# Editing a minibinder against AtoC

The starting design is a 71-residue minibinder that rests its second and third helices against the two-component response regulator AtoC from Hyphomicrobiales. Every structure and binding outcome here is computed, not measured.

Target: MACILVVDDIPGVRKSIAAGLKRLGHEVLEAGNGREALDLATGRATDLVITDMLMPEMDGVDLIDLLNEAPGKTPRILAMSGGGTFVTSQDALTVARQNADAVLEKPFDTVELCDAVQSLLEKGAT

Starting binder: MTRMEKAYRIVMESFDSEDAQRAARFLIARWLKAKAAGDKEKQERYLRTFFKTLRGLLPPGDFEELYREAQ

Structure prediction before any mutation:
């Protein structure tokens, strides 16, 4: 069981991810933007942050930078971004691969999500 | 021209690396947004993130040239 923060400005996507992780027995926090996410992550110990890279105002790059600069234990970071042919999504994924612990390209299914989460939580245990 | 703007130009004009150019494009857009908002802390963070990201994407010699020339 881990404390996982899910950050996505699209409520349906965010809630679907949170529901899947709760079914796995994790404690799940939700944030609709990067500022809210940062407040939650600095206010309690968080093992993993799952964040969309493209969000209004404070995007995933901002959040990743601020989490890494915060005092204390840095959570593992799983970055999400839409894939396909959109240039901004590919650019965001390129930056995410260099700055997050893992990346998931949307769309992904429950198995892909669970595998990525399990892998990151196991690496944090070692 | 600022260090960020020089670094961006060097990446786009001097290196034939699609990944480096993608990262530079993404980060300059965020840096410009921070500059327009007058947010100097975010500007500095994006500059640091720019060099951190490009260090992982460029051969060491190319990164050293980028870093040196963007001063």
């Amino acid at each position: 069981m881990a404390c996982i923060l899910v950050v996505d400005d699209i409520p349906g996507v965010r809630k679907s991810i949170a529901a899947g992780l709760k079914r796995l027995g994790h404690e799940v926090l939700e944030a609709g933007n990067g500022r809210e996410a940062l407040d939650l992550a600095t206010g309690r110990a968080t093992d993993l942050v799952i964040t969309d890279m493209l969000m209004p105002e404070m995007d995933g790059v901002d959040l990743i930078d601020l989490l890494n600069e915060a005092p204390g234990k840095t959570p593992r970071i799983l970055a999400m971004s839409g894939g396909g042919t959109f240039v901004t999504s590919q650019d965001a994924l390129t930056v995410a691969r260099q700055n997050a612990d893992a990346v998931l390209e949307k769309p992904f299914d429950t198995v892909e999500l669970c595998d990525a989460v399990q892998s990151l939580l196991e690496k944090g245990a070692t | 021209m600022t260090r960020m703007e020089k670094a961006y130009r060097i990446v786009m004009e001097s290196f034939d690396s699609e990944d480096a150019q993608r990262a530079a494009r993404f980060l300059i857009a965020r840096w410009l947004k921070a500059k327009a908002a007058g947010d100097k802390e975010k500007q500095e963070r994006y500059l640091r993130t720019f060099f951190k990201t490009l260090r992982g994407l460029l051969p060491p010699g190319d990164f050293e040239e980028l870093y040196r020339e963007a001063q």

The binder's Phe26, Leu27 and Tyr46 cover a hydrophobic patch around target Val61 and Val95. Nearby, binder Arg25, Arg30, Lys42 and Arg48 form salt bridges with target Asp91, Asp59, Asp62 and Glu69, respectively. Each candidate is made from, and compared with, the best design so far: the incumbent.

## Thr49 to His, Thr53 to Gln

Thr49 hydrogen-bonds to target Asp65, while Thr53 meets target Gln98 and hydrogen-bonds to Asn99. Would histidine and glutamine be an upgrade for binding?

No, a predicted downgrade. No reliable pose emerges, perhaps because the longer side chains crowd the interface.

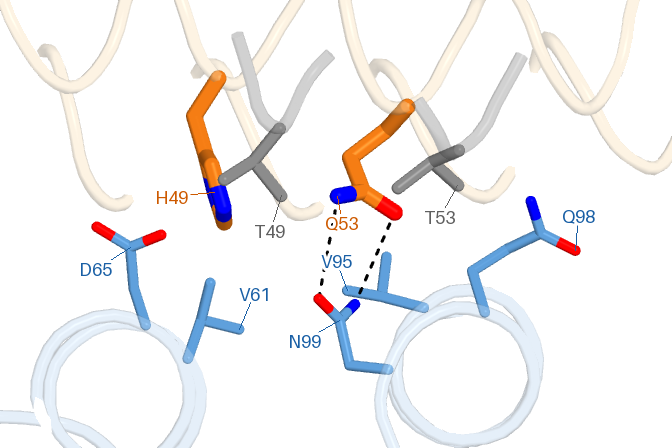
Thr49 to His and Thr53 to Gln, with old side chains gray, new ones orange, and target residues, including Asp65 and Asn99, blue. Throughout, dashed lines are the polar contacts of just the one model drawn; only those that persist from model to model count as bonds in the text.

## Asp19 to Leu, Arg22 to Val, Tyr46 to Trp

Asp19 touches target Thr94, Arg22 meets target Asp91 and Thr94, and Tyr46 covers target Val61 and hydrogen-bonds to Asp62. What's the verdict on leucine, valine and tryptophan?

Unfavourable, with much weaker predicted binding. Placement becomes uncertain. Losing the tyrosine hydroxyl is one possible cause.

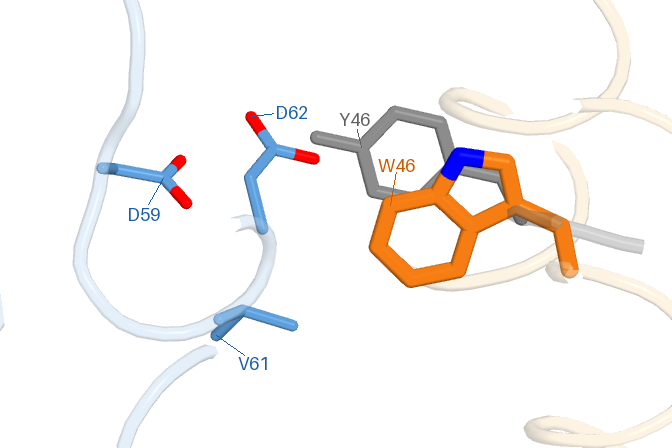
Tyr46 to Trp beside target Asp59, Val61 and Asp62.

## Arg3 to Gln, Leu57 to Ile

Arg3 has no steady target contact, and Leu57 rests on target Gln98. How would glutamine and isoleucine affect complex formation?

It is predicted to be favoured, and this candidate becomes the incumbent. Gln3 stays clear of the target, Ile57 keeps the Gln98 contact, and Tyr46 gains packing against target Asp62. Isoleucine may fit better, but neither edit is tested alone.

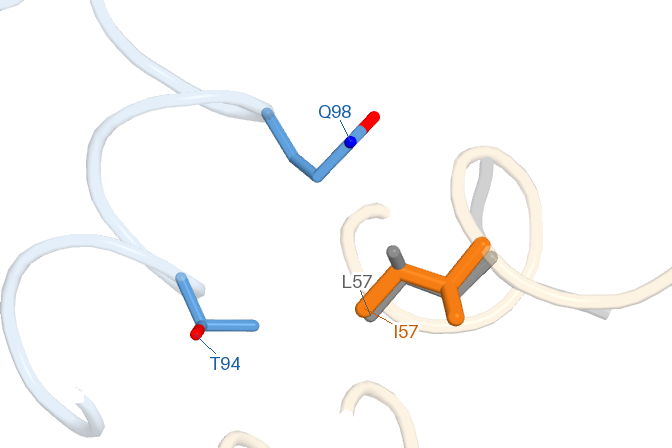
Leu57 to Ile beside target Thr94 and Gln98.

## Asp19 to Glu, Leu27 to Phe, Arg45 to Gly

Asp19 touches target Thr94, and Leu27 target Val95. Arg45 now pairs with target Asp62 and Asp65 and touches Leu66. Would glutamate, phenylalanine and glycine be an upgrade?

No, a modelled downgrade. Glu19 keeps its contact and Phe27 adds target Val61, but Gly45 only grazes target Asp65, and Thr49 loses its hydrogen bond. Removing arginine's salt bridges may outweigh the polar contacts that binder Lys42 and Tyr46 gain.

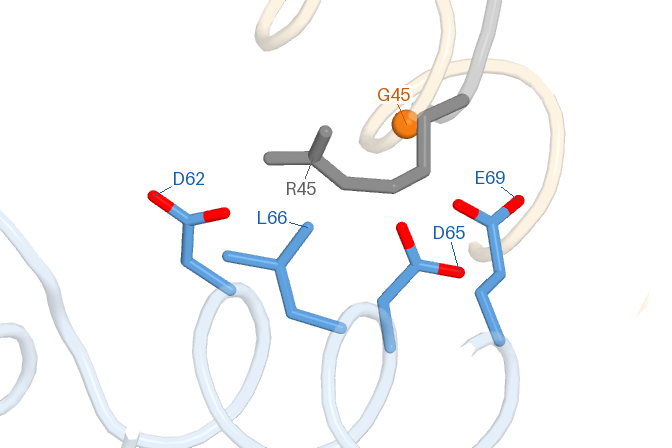
Arg45 to Gly beside target Asp62, Asp65 and Leu66.

## Arg22 to Trp, Ile57 to Tyr

Arg22 lies against target Asp91 and Thr94, and Ile57 against target Gln98. What's the verdict on two aromatic replacements?

Strongly unfavourable for predicted binding. The binder finds no dependable placement, possibly because the rings are too bulky.

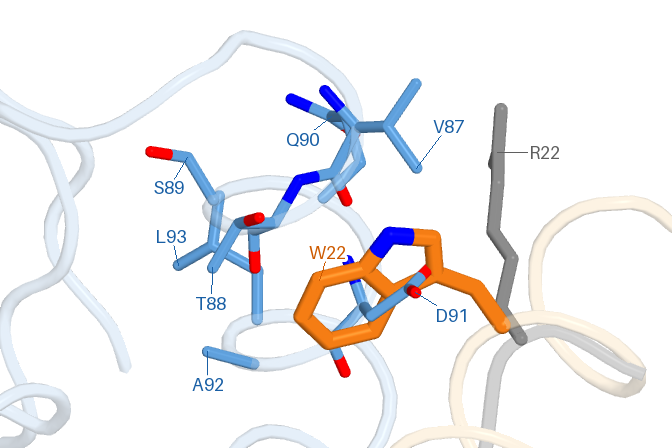
Arg22 to Trp, overlaid on the incumbent's pose, near target Gln90 and Asp91.

## Asp19 to Asn, Phe26 to Asp

Asp19 touches target Thr94, while Phe26 nestles among target Leu54, Val61, Asp91, Ala92 and Val95. What would asparagine and aspartate do to complex formation?

It is predicted to be strongly disfavoured, with no clear pose. A carboxylate is probably costly to bury in a largely hydrophobic pocket edged with acids.

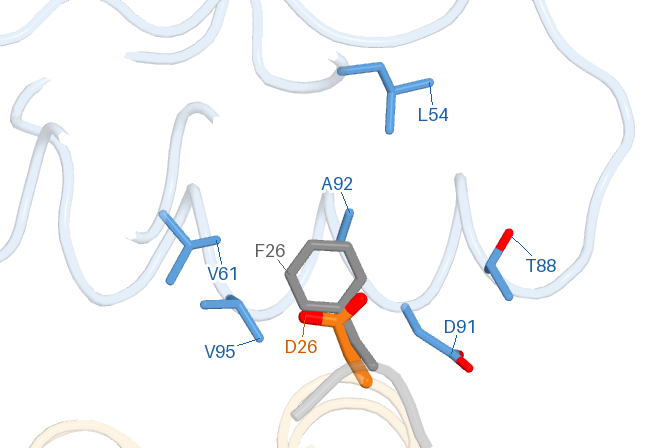
Phe26 to Asp among target Leu54, Val61, Asp91 and Val95.

## Phe26 to Tyr, Thr53 to Arg, Ile57 to Leu

Phe26 fills that pocket, Thr53 hydrogen-bonds to target Asn99, and both Thr53 and Ile57 touch target Gln98. Suppose someone swaps in tyrosine, arginine and leucine. Is that an upgrade?

No, a large predicted downgrade, and the pose is uncertain. Leu57 is tolerated in the starting design, so suspicion falls mainly on the added hydroxyl and the long arginine.

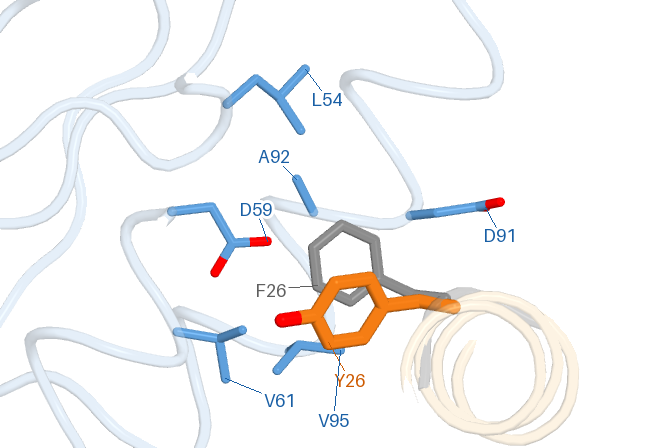
Phe26 to Tyr, overlaid on the incumbent's pose, near target Leu54, Asp59 and Val61.

## Thr49 to Val

Thr49 offers its hydroxyl to target Asp65. What's the verdict on valine, which has a methyl in its place?

Very favourable: predicted binding improves greatly, making this the incumbent. Val49 and Tyr46 settle against target Val61, Arg45 gains packing with target Asp62, and Lys42 hydrogen-bonds to the backbone of target Glu57. Extending the hydrophobic patch without adding bulk is apparently worth more than the lost hydrogen bond.

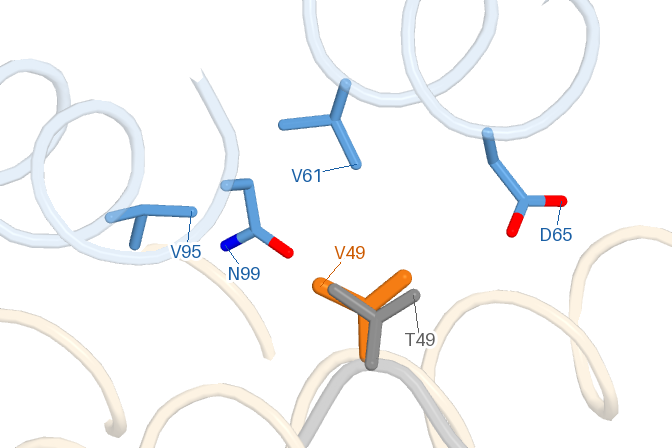
Thr49 to Val beside target Val61, Asp65 and Val95.

## Asp19 to Leu, Tyr46 to Gln, Lys52 to Glu

Asp19 meets target Thr94, Tyr46 engages target Val61 and Asp62, and Lys52 brushes target Asn68, Gln98 and Asn99. How would the complex fare with leucine, glutamine and glutamate?

Its formation is predicted to be heavily disfavoured, without a trustworthy pose. Losing the ring and adding negative charge near an acidic surface could both hurt.

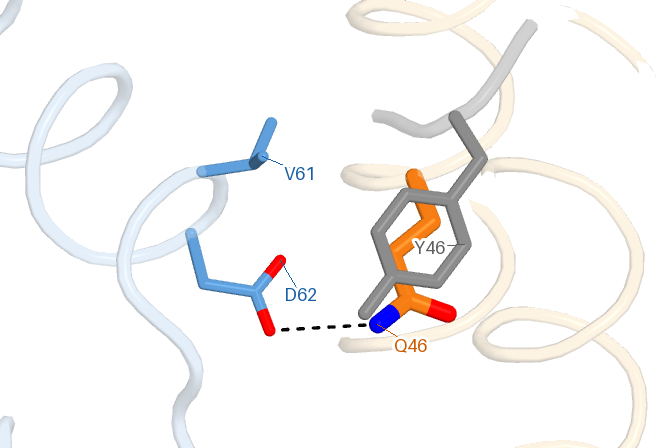
Tyr46 to Gln beside target Val61 and Asp62.

## Leu27 to Asp, Thr53 to Ser

Leu27 covers target Val95, and Thr53 meets target Gln98 and Asn99. Would aspartate and serine be an upgrade?

No, a steep predicted downgrade, with no settled arrangement. Both edits remove nonpolar surface, and aspartate probably puts a charge against the target's valine.

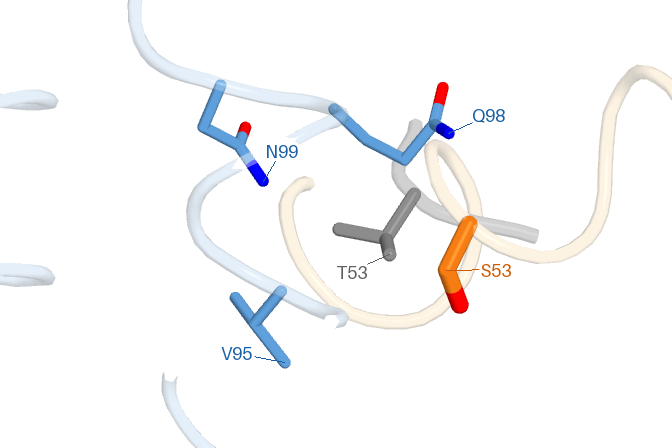
Thr53 to Ser, overlaid on the incumbent's pose, near target Val95, Gln98 and Asn99.

## Asp19 to His, Phe26 to Tyr

Asp19 rests on target Thr94, and Phe26 occupies the pocket. What's the verdict on histidine and tyrosine?

Unfavourable, with far weaker computed binding. His19 only skims its neighbour, while Tyr26 keeps the pocket contacts and adds a hydrogen bond to target Asp59. These contacts do not readily explain so large a loss.

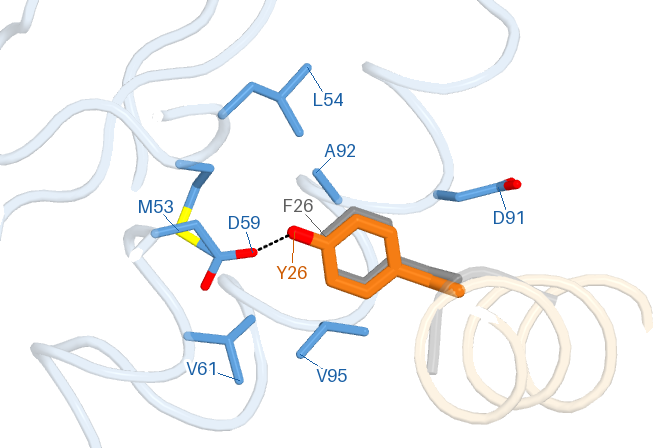
Phe26 to Tyr among target Leu54, Asp59, Val61 and Val95.

## Gln3 to Glu, Trp31 to Tyr, Phe51 to Tyr

None of these binder residues steadily touches the target. What would a glutamate and two tyrosines do to complex formation?

It is predicted to be favoured, and all three edits join the incumbent. The new residues also lack steady target contacts. Elsewhere, Lys52 now leans on target Asn99, and Lys42 loses its bond to target Glu57. The benefit may be indirect, as the contacts offer no clear explanation.

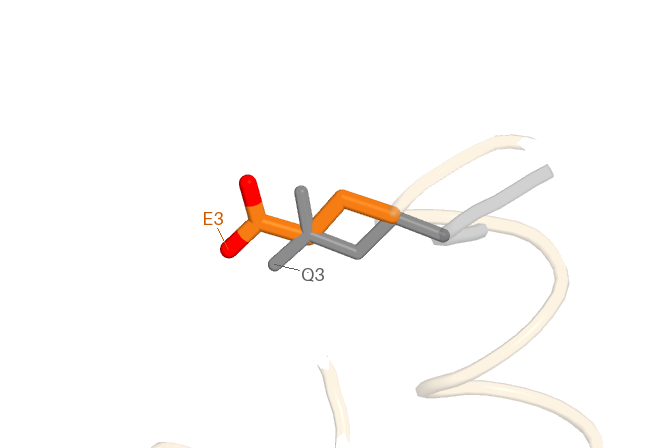
Gln3 to Glu, with no target residue close enough to draw.

## Arg22 to Ile, Ile57 to Glu

Arg22 lies along target Asp91 and Thr94, and Ile57 against target Gln98. Would isoleucine and glutamate, respectively, be an upgrade?

No, a large modelled downgrade, leaving the pose unresolved. Both edits make the binder more negative, which may suit this acidic site poorly.

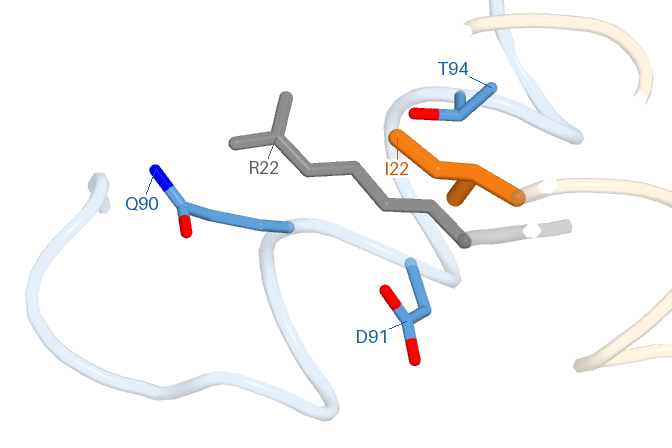
Arg22 to Ile beside target Gln90, Asp91 and Thr94.

## Asp19 to Arg, Phe26 to Trp

Asp19 touches target Thr94, and Phe26 reaches target Leu54 in the pocket. What's the verdict on the larger arginine and tryptophan?

Unfavourable: predicted binding falls sharply. Trp26 stays in the pocket but loses target Leu54, Arg19 only grazes target Thr94 and Gln98, and Arg22 parts from target Thr94. The extra bulk may unseat the helix.

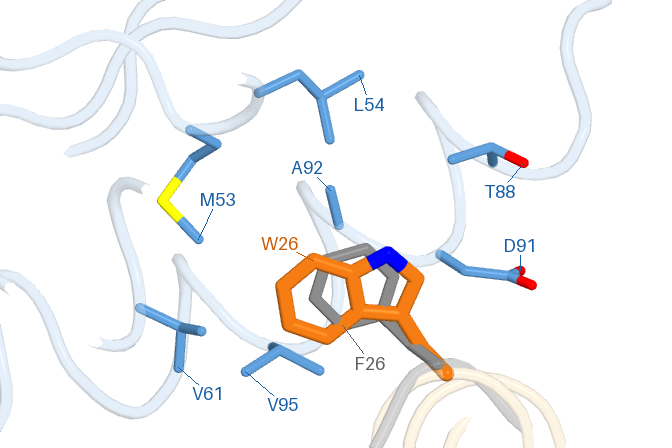
Phe26 to Trp among target Leu54, Val61 and Val95.

## Phe26 to Tyr, Arg30 to Pro

Phe26 sits in the pocket, and Arg30 pairs with target Asp59. How would tyrosine and proline affect complex formation?

It is predicted to be strongly disfavoured. Tyr26 loses target Val61, which Leu27 picks up, and the salt bridge disappears. Proline may also distort the helix.

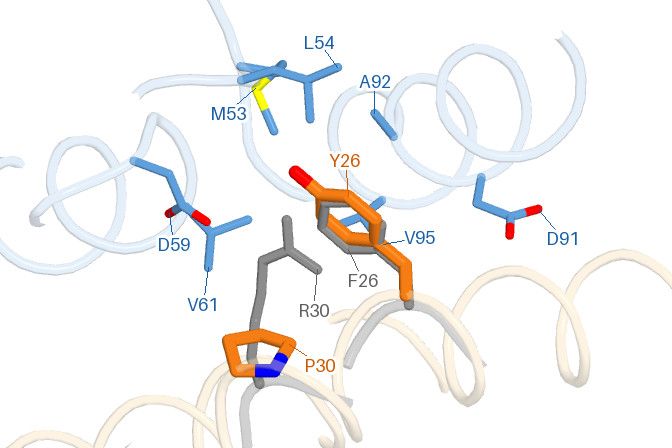
Phe26 to Tyr and Arg30 to Pro near target Leu54, Asp59 and Val61.

## Thr53 to Ser

Thr53 now touches target Val95 and Gln98 and hydrogen-bonds to Asn99. Suppose serine is the only edit. Would that be an upgrade?

No, a large predicted downgrade, with no reliable placement. Serine keeps the hydroxyl, so threonine's methyl probably matters, either by packing or by orienting the hydrogen bond.

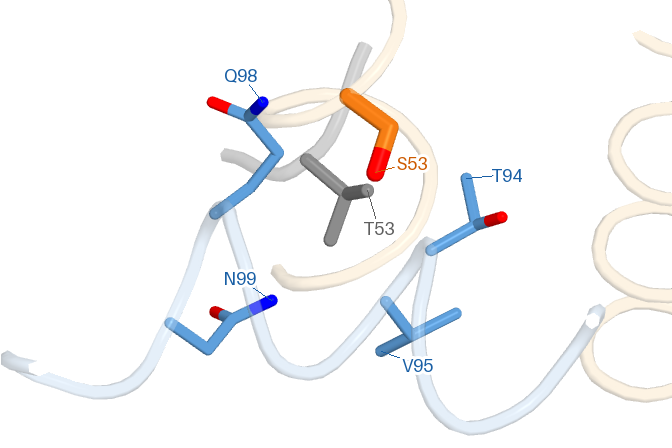
Thr53 to Ser, overlaid on the incumbent's pose, beside target Val95, Gln98 and Asn99.

## Ala23 to Gly, Glu65 to Lys, Glu69 to Leu

Ala23 lightly touches target Thr94 and Val95, while the binder's Glu65 and Glu69, on its fourth helix, make no steady target contact. What's the verdict on glycine, lysine and leucine?

Unfavourable, with much weaker binding expected and the pose in doubt. Glycine may loosen the second helix, though the other edits could contribute.

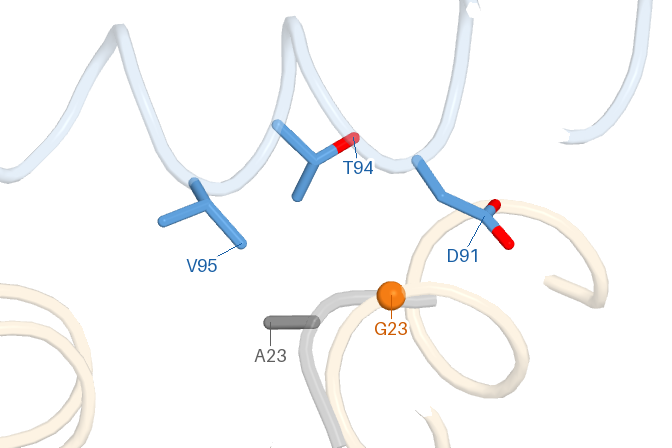
Ala23 to Gly, overlaid on the incumbent's pose, near target Asp91, Thr94 and Val95.

## Phe15 to Leu, Asp19 to Ala, Ala23 to Gly

Phe15 lies in a binder loop without steady target contact, Asp19 meets target Thr94, and Ala23 skims target Thr94 and Val95. What would shrinking all three do to complex formation?

It is predicted to be greatly disfavoured, with no convincing pose. Glycine is again a suspect, but its effect is not isolated.

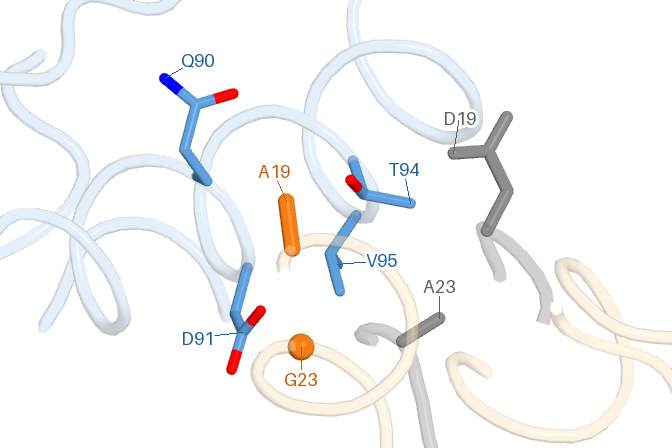
Asp19 to Ala and Ala23 to Gly near target Asp91, Thr94 and Val95.

## Phe26 to Val

Phe26 spans the pocket between target Leu54 and Val95. Would valine, smaller but still hydrophobic, be an upgrade?

No, a severe predicted downgrade. The binder cannot be placed with confidence, probably because valine is too short to fill the pocket.

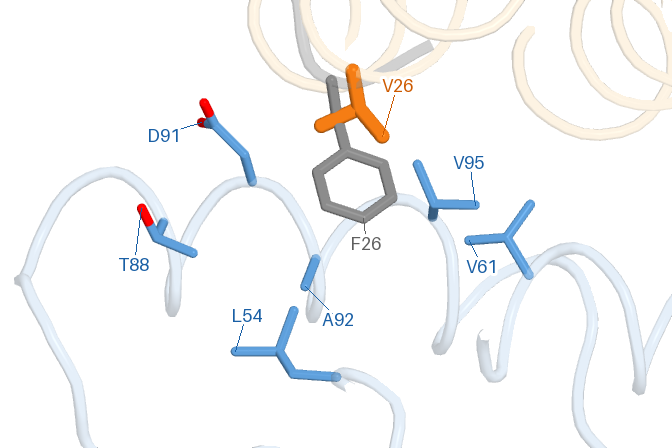
Phe26 to Val among target Leu54, Val61, Ala92 and Val95.

## What this target wants from a binder

The best design carries Arg3 to Glu (by way of Gln), Trp31 to Tyr, Thr49 to Val, Phe51 to Tyr and Leu57 to Ile. It is predicted to bind far better than the start, with a confidently modelled interface.

Final binder: MTEMEKAYRIVMESFDSEDAQRAARFLIARYLKAKAAGDKEKQERYLRVFYKTLRGILPPGDFEELYREAQ

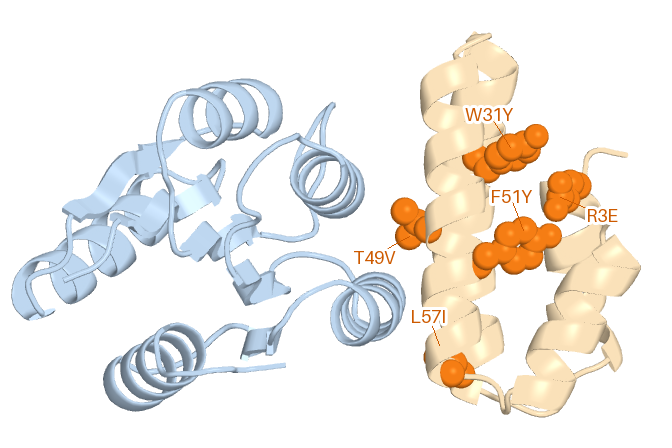
The final complex, with the target pale blue, the binder pale orange and side chains that differ from the start as orange spheres.

The predictions favour a closely fitted hydrophobic centre. Binder Phe26 fills the pocket lined by target Leu54, Val61, Ala92 and Val95, supported by binder Leu27, Tyr46 and Val49. Every candidate replacing Phe26 fares far worse, although only valine is tested alone. The other single edits show that position 49 prefers nonpolar valine to threonine, while position 53 prefers branched threonine to serine.

Around that centre, they favour positive charge facing the target's acids: binder Arg25 with Asp91, Arg30 with Asp59, Arg45 with Asp62 and Asp65, and Arg48 with Asp65 and Glu69. Binder Asp19, Arg22, Lys52 and Ile57 complete the packing along the target helix bearing Thr94, Gln98 and Asn99.

On the weaker evidence of combined edits, the predictions argue against acids in the hydrophobic centre, extra bulk at close contacts, and glycine or proline in the interface helices. Hydrogen bonds alone are a poor guide here: one candidate gains such a bond and fares far worse, while another trades one for nonpolar packing and fares far better.